Interviewer: The target is an SCP2 domain-containing protein from Pancrustacea, possibly just one domain of it.

Target sequence: MLLVSVTILQLKNIESKVFAKIEGFLSEELVEKTRAVYAFDVTGDESGKWYLDLKNGSGACGRGDPPVAADATFSMNSSNFFKMFSGSLKPTTAFMTGKMKLSGDMGKAMKLEKLMGKLKSKL

Starting minibinder: SEFERLMEELLDAMKRGEPPQVIGSIVERLRPFMSPRVYDRVMLLAAMVVNGKEAEEVEEELFSDEDEEDDEIIAYLIRKLREMAAQ

This is the structural model for those sequences.
């Protein structure tokens, strides 16, 4: 019971861990290169909304809706979200294969994949 | 060969402006003929084409990484995209 409960809580918090790590890499340089606001609508048992603001100031990310309108919104289930940010599923692959729905500016959405690749290599 | 047939199918679908899921399914059928790295790069190329990017921009994006030589598959696709633009 306790061990299973800890494992479930760890899985339920992986989205928070992903965005906490992204927060550590925010900078004015990243904002200048991106100039986009992203929203993530994750479905499933641990559903939630998250944002990544790479358009204003030195950037921000967190739970909930973005403080300004998103340029691109990604919708996917928790499993595909985890695969995407763990590196086993690329965002463009998820989009092209129907595992992720994209609304908004596709060009700015594609910019996120390139940027995430560079961030992962520094992580 | 099956690989050549699928590559022609991919290029034809791109030329016709087929939906992302159609083009993506063709790339998934090509997966057994590719390393994971090449598969990801072909999928990125396809996504850029679906987004209306020109061959020169696709080439710049795919060759901006200074790590390794690209696969012949990527070079072939970019050459074909340039040929399609010249028609």
């Amino acid at each position: 019971m306790l061990l299973v409960s800890v494992t479930i809580l760890q899985l339920k918090n992986i989205e928070s861990k992903v965005f906490a790590k992204i927060e550590g890499f925010l900078s004015e340089e990243l904002v200048e290169k991106t100039r986009a606001v992203y929203a993530f609508d994750v479905t499933g048992d641990e559903s939630g909304k998250w944002y990544l603001d790479l358009k204003n100031g030195s950037g921000a990310c967190g739970r909930g809706d973005p403080p300004v309108a998103a340029d691109a919104t990604f919708s996917m289930n928790s499993s595909n979200f985890f695969k995407m940010f763990s590196g086993s599923l690329k965002p463009t692959t998820a989009f092209m294969t129907g595992k992720m729905k994209l609304s908004g500016d596709m060009g700015k959405a594609m910019k996120l994949e390139k940027l995430m690749g560079k961030l992962k290599s520094k992580l | 060969s099956e690989f050549e047939r699928l590559m022609e199918e991919l290029l034809d679908a791109m030329k016709r402006g087929e939906p992302p899921q159609v083009i993506g399914s063709i790339v998934e059928r090509l997966r057994p003929f590719m390393s994971p790295r090449v598969y990801d790069r072909v999928m990125l190329l396809a996504a850029m084409v679906v987004n209306g990017k020109e061959a020169e921009e696709v080439e710049e994006e795919l060759f901006s990484d200074e790590d390794e030589e690209d696969d012949e598959i990527i070079a072939y696709l970019i050459r074909k995209l340039r040929e399609m633009a010249a028609q």

All structures and effects on binding discussed here are computed predictions, plausible guesses rather than measurements.

The first mutant combines P20M and E28R. In the binder's second helix, Pro20 rests against target Phe95 and Met96, and Glu28 against target Thr97. What happens?

Designer: The pair is predicted to be severely damaging, and the binder has no reliable placement. Methionine may crowd the site, or reversing the charge may be costly. The starting design remains the running best.

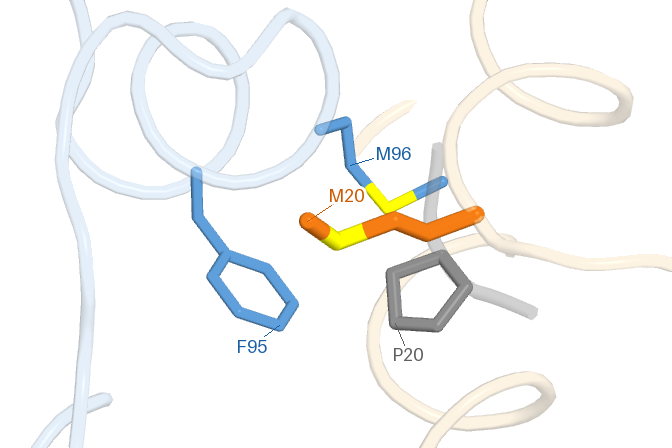
P20M beside target Phe95 and Met96, with the old side chain gray, the new one orange and target residues blue. Throughout, dashed lines are the polar contacts of just the one model drawn; the text follows the consensus of the predictions, so the two can differ.

Interviewer: What about G24A with N51L? Gly24 only grazes target Met96, while Asn51, in the binder's third helix, lies against target Met106.

Designer: They are predicted to be tolerated, without gain, so neither is kept. Ala24 settles against Met96 and Leu51 touches both Phe95 and Met106. Binder Val50 gains contact with Phe95 as Pro20 loses it, so the changes may offset each other.

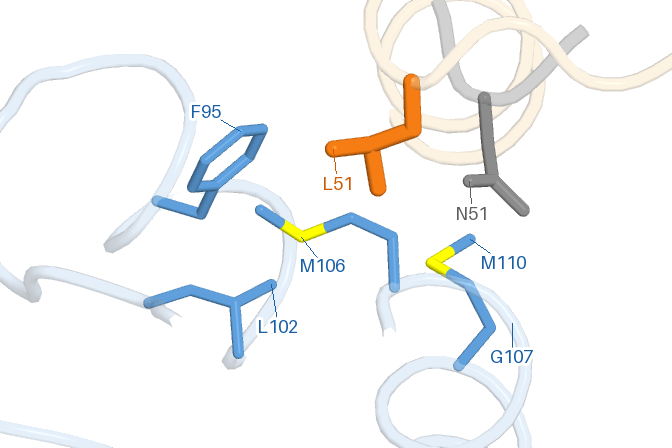
N51L with target Phe95, Leu102, Met106, Gly107 and Met110.

Interviewer: And L44R with N51G? Leu44, also in the third helix, brushes target Thr92, and Asn51 meets Met106.

Designer: The score is about level, and the running best stands. Arg44 lies along target Thr92 and Met110 and forms a salt bridge with Glu113. Gly51 nearly lets go of Met106, and binder Met43 leaves target Thr93, perhaps cancelling any benefit.

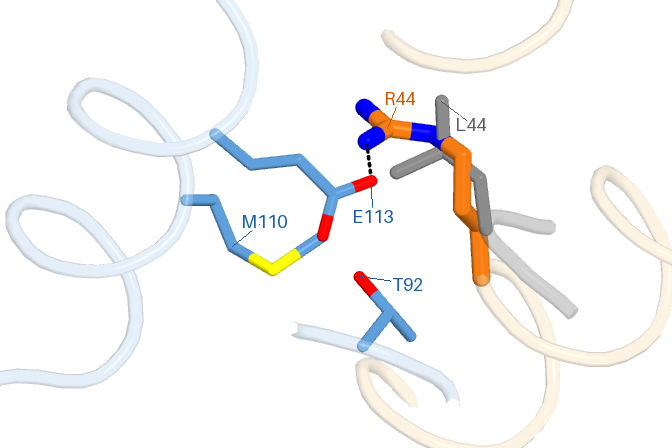
L44R with target Thr92, Met110 and Glu113.

Interviewer: E61A changes a glutamate in the binder's fourth helix that forms a salt bridge with target Lys114. How does it fare?

Designer: It is expected to hurt, and the predicted arrangement becomes uncertain. Alanine has neither the charge nor the reach of glutamate, and either could matter. Glu61 stays.

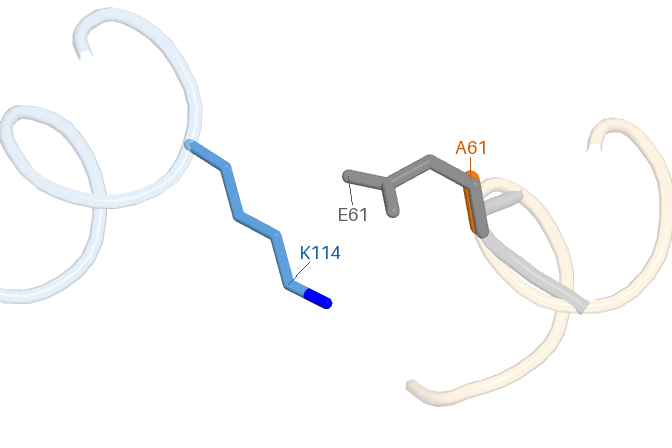
E61A near target Lys114, with the mutant overlaid on the earlier design's pose.

Interviewer: Suppose E28R is paired with Y39L. Glu28 touches target Thr97, and Tyr39, in the third helix, leans on target Thr93.

Designer: That mutant is inferior by the score and is dropped. No dependable pose emerges. Leucine may be a poor substitute for the broad ring, but E28R could equally be responsible.

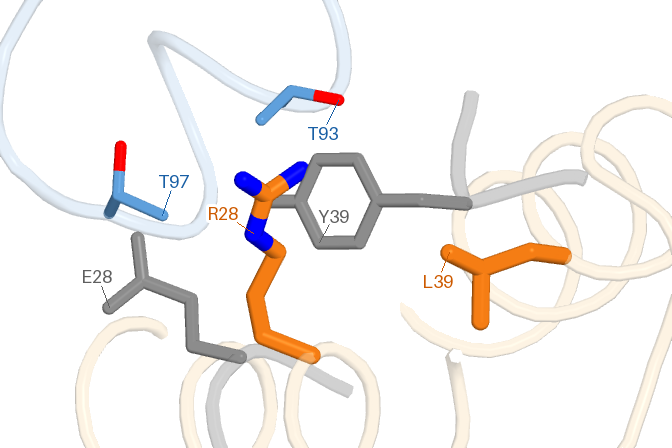
E28R and Y39L with target Thr93 and Thr97.

Interviewer: Now take P20A and K53Y. Pro20 contacts target Phe95 and Met96, while Lys53, in a binder loop, has no lasting partner on the target.

Designer: This is predicted to be advantageous and becomes the running best. Ala20 keeps contact with Met96. Tyr53 lies against target Met106 and hydrogen-bonds to the backbone of Gly107. Tyrosine offers both a nonpolar face and a hydroxyl, which plausibly suits that spot, though either edit could contribute.

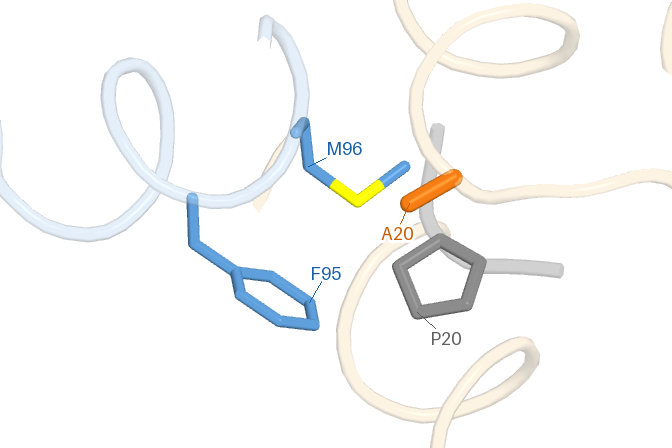
P20A with target Phe95 and Met96.

Interviewer: On that design, what do M48L and Y53F do? Met48, in the third helix, touches target Met110, and Tyr53 has its contacts with Met106 and Gly107.

Designer: They are expected to hurt, so both are discarded. Leu48 scarcely reaches Met110, and Phe53 only skims Met106 and Gly107. Without a hydroxyl the ring cannot make the hydrogen bond, and leucine is shorter than methionine. Either loss might explain it.

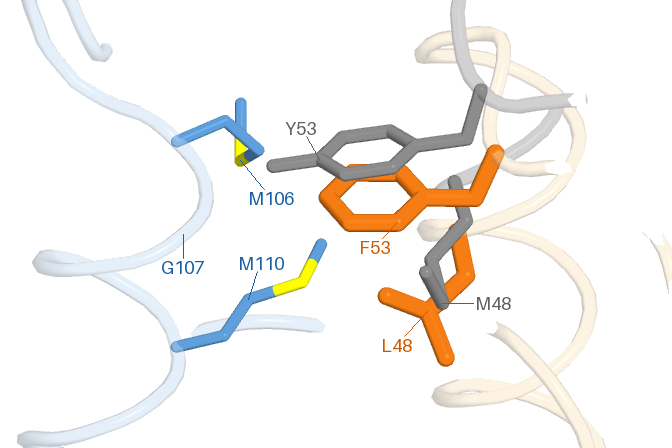
Y53F and M48L with target Met106, Gly107 and Met110.

Interviewer: Consider L44K with S64A. Leu44 lightly touches target Thr92 and Met110, and Ser64, in the fourth helix, just reaches target Lys114.

Designer: The mutant is superior by the score and takes over as the running best. Lys44 lays its chain against Thr92 and Met110 and pairs its charge with target Glu113, while Ala64 makes no consistent contact. Elsewhere, binder Tyr39 rests on target Thr93, Asp40 hydrogen-bonds to it, and Ala46 meets Met96. Arginine made the same salt bridge without a net gain, so the accompanying edits may matter too.

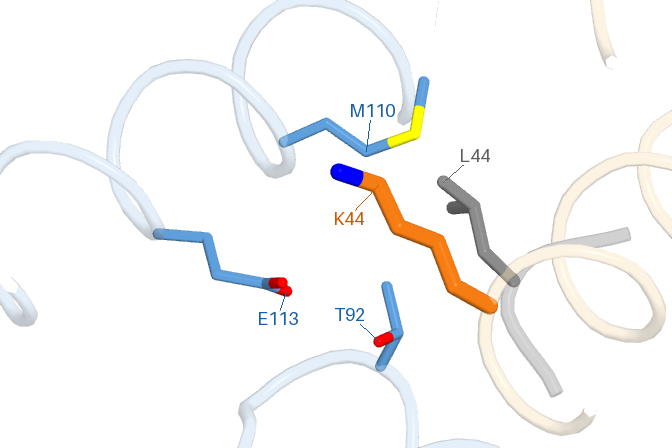
L44K with target Thr92, Met110 and Glu113.

Interviewer: How about D40N alone? Asp40, in the third helix, sits against target Lys90 and hydrogen-bonds to Thr93.

Designer: It is predicted to be tolerated, with no real change. Asn40 preserves both interactions, suggesting that shape and hydrogen bonding count for more here than negative charge. The running best keeps Asp40.

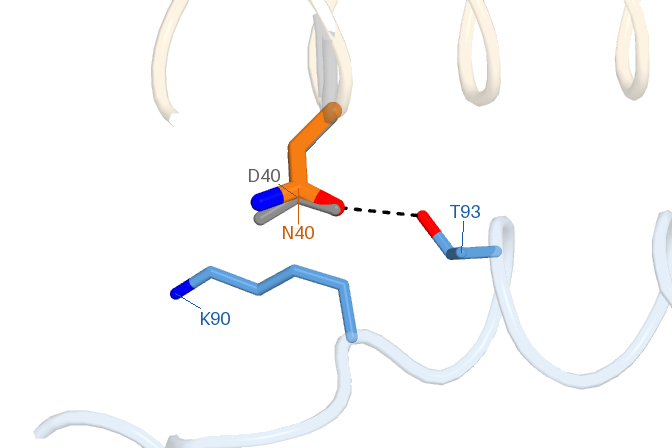
D40N with target Lys90 and Thr93.

Interviewer: What of M48G and N51K? Met48 contacts target Met110, and Asn51 contacts target Met106.

Designer: Together they are expected to hurt badly and are set aside. Gly48 loses touch with the target. Lys51 reaches Phe95 and Met106 and hydrogen-bonds to the backbone of target Leu102, but binder Tyr39 and Asp40 lose their hold on Thr93. I suspect M48G, since glycine removes packing and tends to weaken helices, and other mutants at position 51 were neutral.

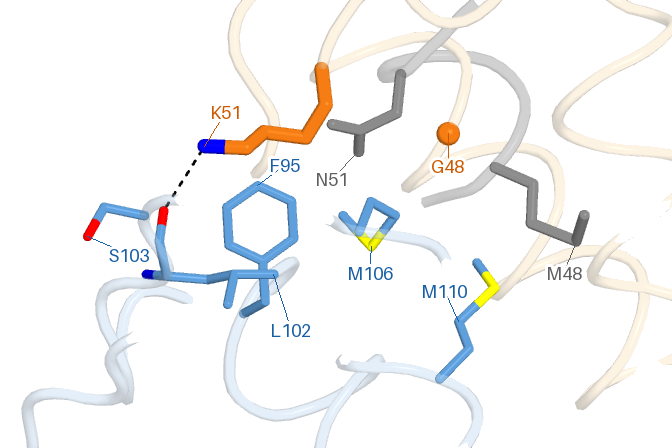
N51K and M48G with target Phe95, Leu102, Ser103, Met106 and Met110.

Interviewer: Here is G24A together with M43N. Gly24 grazes target Met96, and Met43, in the third helix, lies across target Thr93 and Met96.

Designer: The score hardly moves, and neither edit is carried forward. Ala24 rests on Met96, and Asn43 maintains both of methionine's contacts, while binder Ala20 slips off Phe95. Position 43 apparently need not be hydrophobic, at least alongside Ala24.

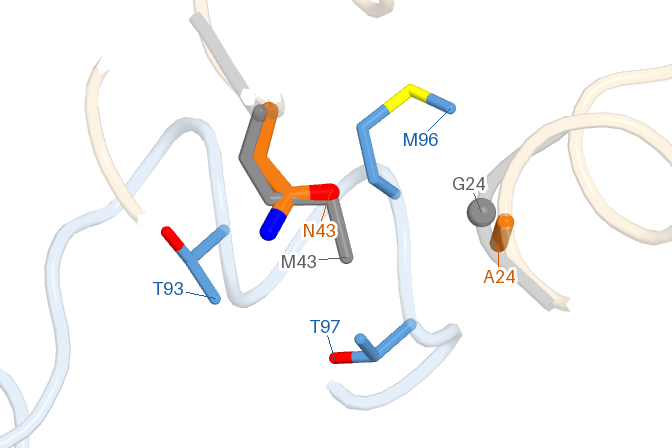
M43N and G24A with target Thr93, Met96 and Thr97.

Interviewer: And Y39M by itself, replacing the ring that leans on target Thr93?

Designer: That is predicted to be damaging, so Tyr39 stays. Met39 finds no stable contact. Binder Asp40 loses its hydrogen bond, Ala46 leaves Met96, and Lys44 comes close to the like-charged target Lys114. The rigid ring may help hold this helix in position.

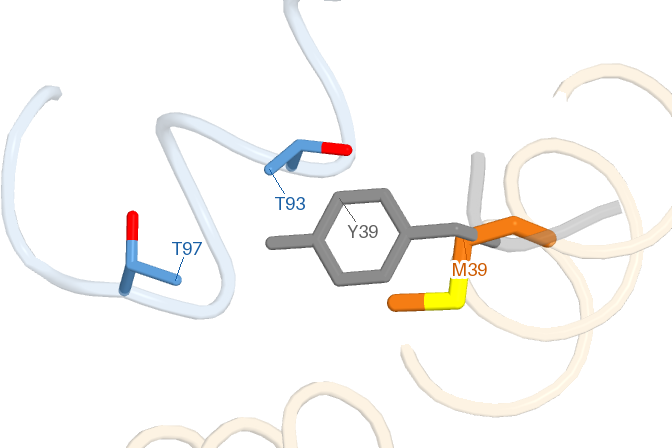
Y39M with target Thr93 and Thr97.

Interviewer: What follows from A46L with E61P? Ala46, in the third helix, touches target Met96, and Glu61 now lies against target Met110.

Designer: This mutant is far inferior by the score and is not kept. Pro61 is out of contact, Leu46 only brushes Met96, and binder Ala20 and Val50 both come away from Met96. Proline may distort the fourth helix, or leucine may displace its neighbours.

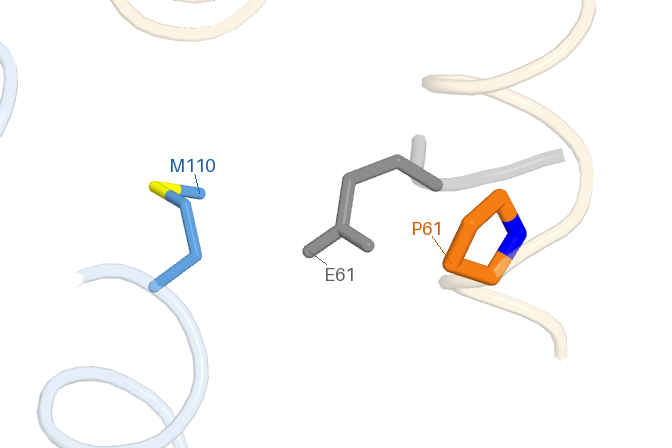
E61P near target Met110.

Interviewer: Take E28R with D40S. Glu28 meets target Thr97, and Asp40 has its contact with Lys90 and hydrogen bond to Thr93.

Designer: The prediction is a heavily damaging change, leaving the running best in place. Arg28 still touches Thr97, but Ser40 loses the hydrogen bond and hardly reaches Lys90, and binder Tyr39 leaves Thr93. Serine may be too short, although every mutant containing E28R has also done poorly.

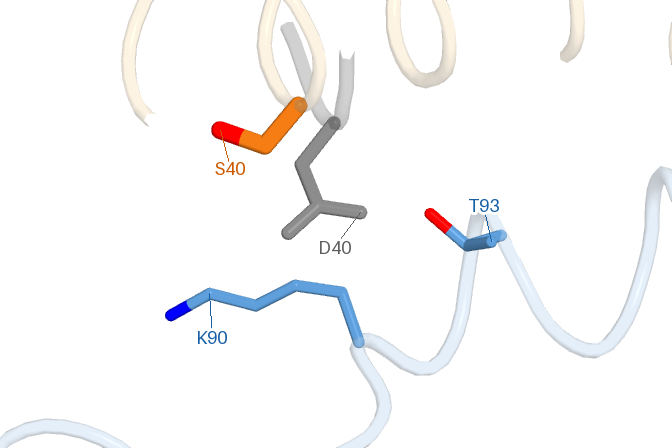
D40S with target Lys90 and Thr93.

Interviewer: How do A20F and D40W fare? Ala20 sits against target Phe95 and Met96, and Asp40 against Lys90 and Thr93.

Designer: They are expected to hurt greatly and are discarded. The binder no longer docks in any trustworthy way. One or both sites may lack room for a ring, which would fit the earlier result with methionine at position 20.

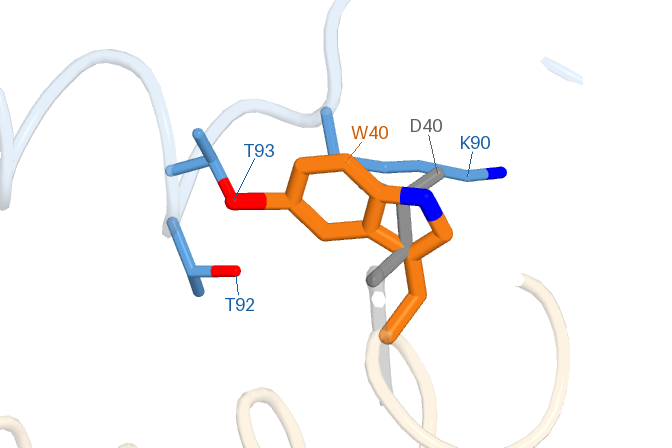
D40W with target Lys90, Thr92 and Thr93.

Interviewer: What about A47F? Ala47, in the third helix, contacts target Thr92, Phe95 and Met96.

Designer: It is predicted to be advantageous, giving a new running best. Phe47 keeps those contacts and extends to target Leu102, Met106 and Met110. The ring probably fills a hydrophobic hollow that alanine left open. That seems to outweigh losing the Asp40 hydrogen bond and the contacts of binder Lys44 with Thr92 and Ala46 with Met96.

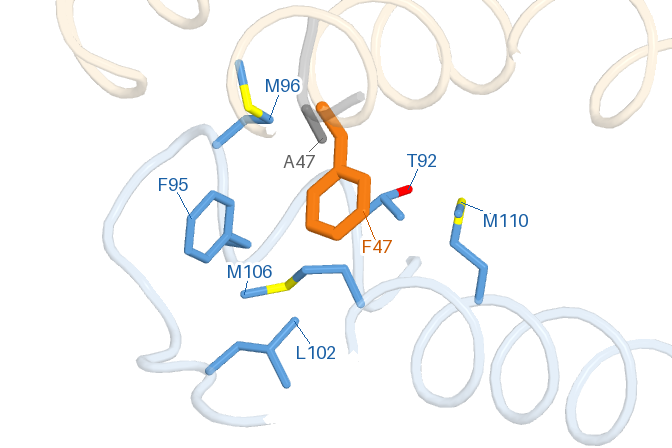
A47F with target Thr92, Phe95, Met96, Leu102, Met106 and Met110.

Interviewer: Then M43T with F47I? Met43 spans target Thr93 and Met96, and Phe47 occupies that hollow.

Designer: The result is far inferior by the score, with no convincing pose, so both are dropped. Threonine and isoleucine branch close to the backbone, which is less comfortable in a helix, and isoleucine probably cannot fill the ring's space.

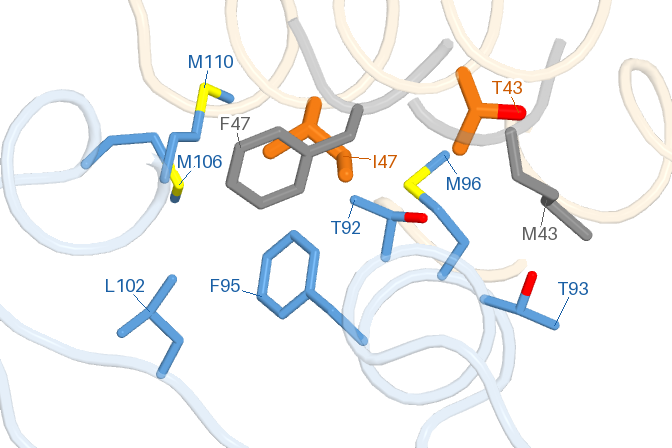
F47I and M43T with target Thr92, Thr93, Phe95, Met96, Leu102, Met106 and Met110.

Interviewer: And E28L with F47D, where Glu28 touches target Thr97 and Phe47 sits among the target's nonpolar side chains?

Designer: That is predicted to be very damaging and is not kept. The binder's position is unresolved. Burying a carboxylate in hydrophobic surroundings would be costly, though E28L may share the blame.

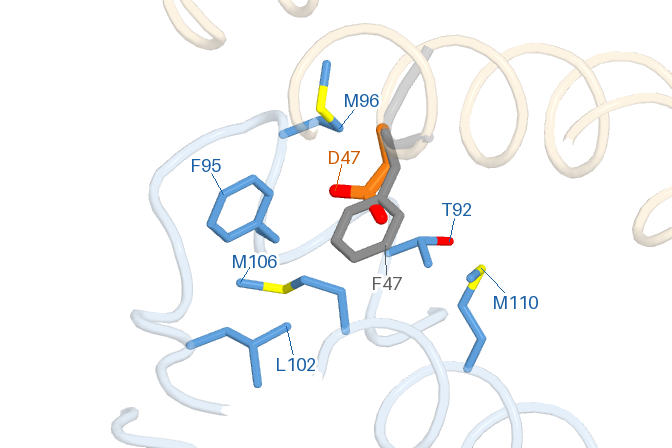
F47D with target Thr92, Phe95, Met96, Leu102, Met106 and Met110, the mutant overlaid on the earlier design's pose.

Interviewer: What if those residues, Glu28 on Thr97 and Phe47 in the hollow, receive E28N and F47V?

Designer: The pair is expected to hurt substantially. Asn28 only skims Thr97. Val47 retains target Thr92, Phe95, Met96 and Met106 but misses Leu102 and Met110, and binder Ala20 and Tyr39 lose contacts with Phe95 and Thr93, respectively. Shorter reach at either edited position could be responsible. The running best is unchanged.

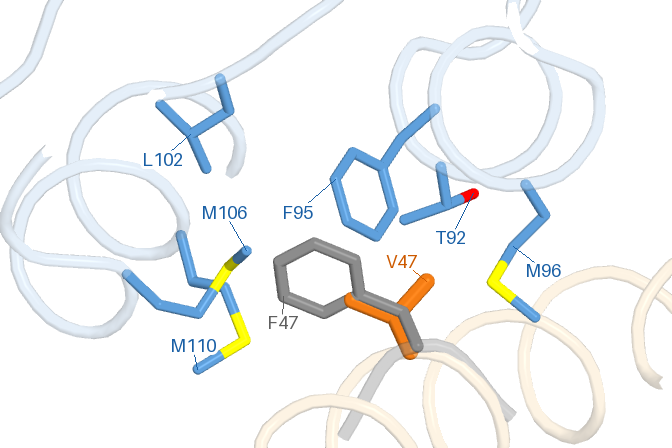
F47V with target Thr92, Phe95, Met96, Leu102, Met106 and Met110.

Interviewer: Which design comes out best overall?

Designer: The one carrying P20A, L44K, A47F, K53Y and S64A. It is far superior to the start by the score, and its interface is predicted with confidence.

Final sequence: SEFERLMEELLDAMKRGEPAQVIGSIVERLRPFMSPRVYDRVMKLAFMVVNGYEAEEVEEELFADEDEEDDEIIAYLIRKLREMAAQ

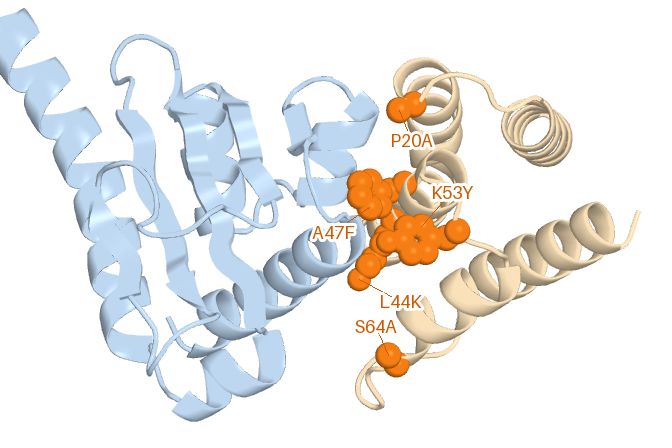
The final complex, with the target pale blue, the binder pale orange and side chains that differ from the start as orange spheres.

Interviewer: So what does this target want from a binder?

Designer: The predictions favor covering its hydrophobic patch of Phe95, Met96, Leu102, Met106 and Met110, centred on a large aromatic at binder position 47. Around that, they favor Met48 against target Met110, tyrosine at 53 for packing and a hydrogen bond to the Gly107 backbone, and Tyr39 against target Thr93. Lysine suits 44, though in the final design it packs against Met110 without a listed salt bridge. Position 20 seems to prefer a small residue, 40 accepts aspartate or asparagine, and 43 and 51 appear more forgiving.

The predictions also favor keeping binder Glu61 and, less certainly, Glu28, which was never edited alone. They argue against replacing Tyr39, and, from paired edits only, against smaller or charged substitutes for Phe47, bulk at 20 or 40, glycine at 48 and proline at 61.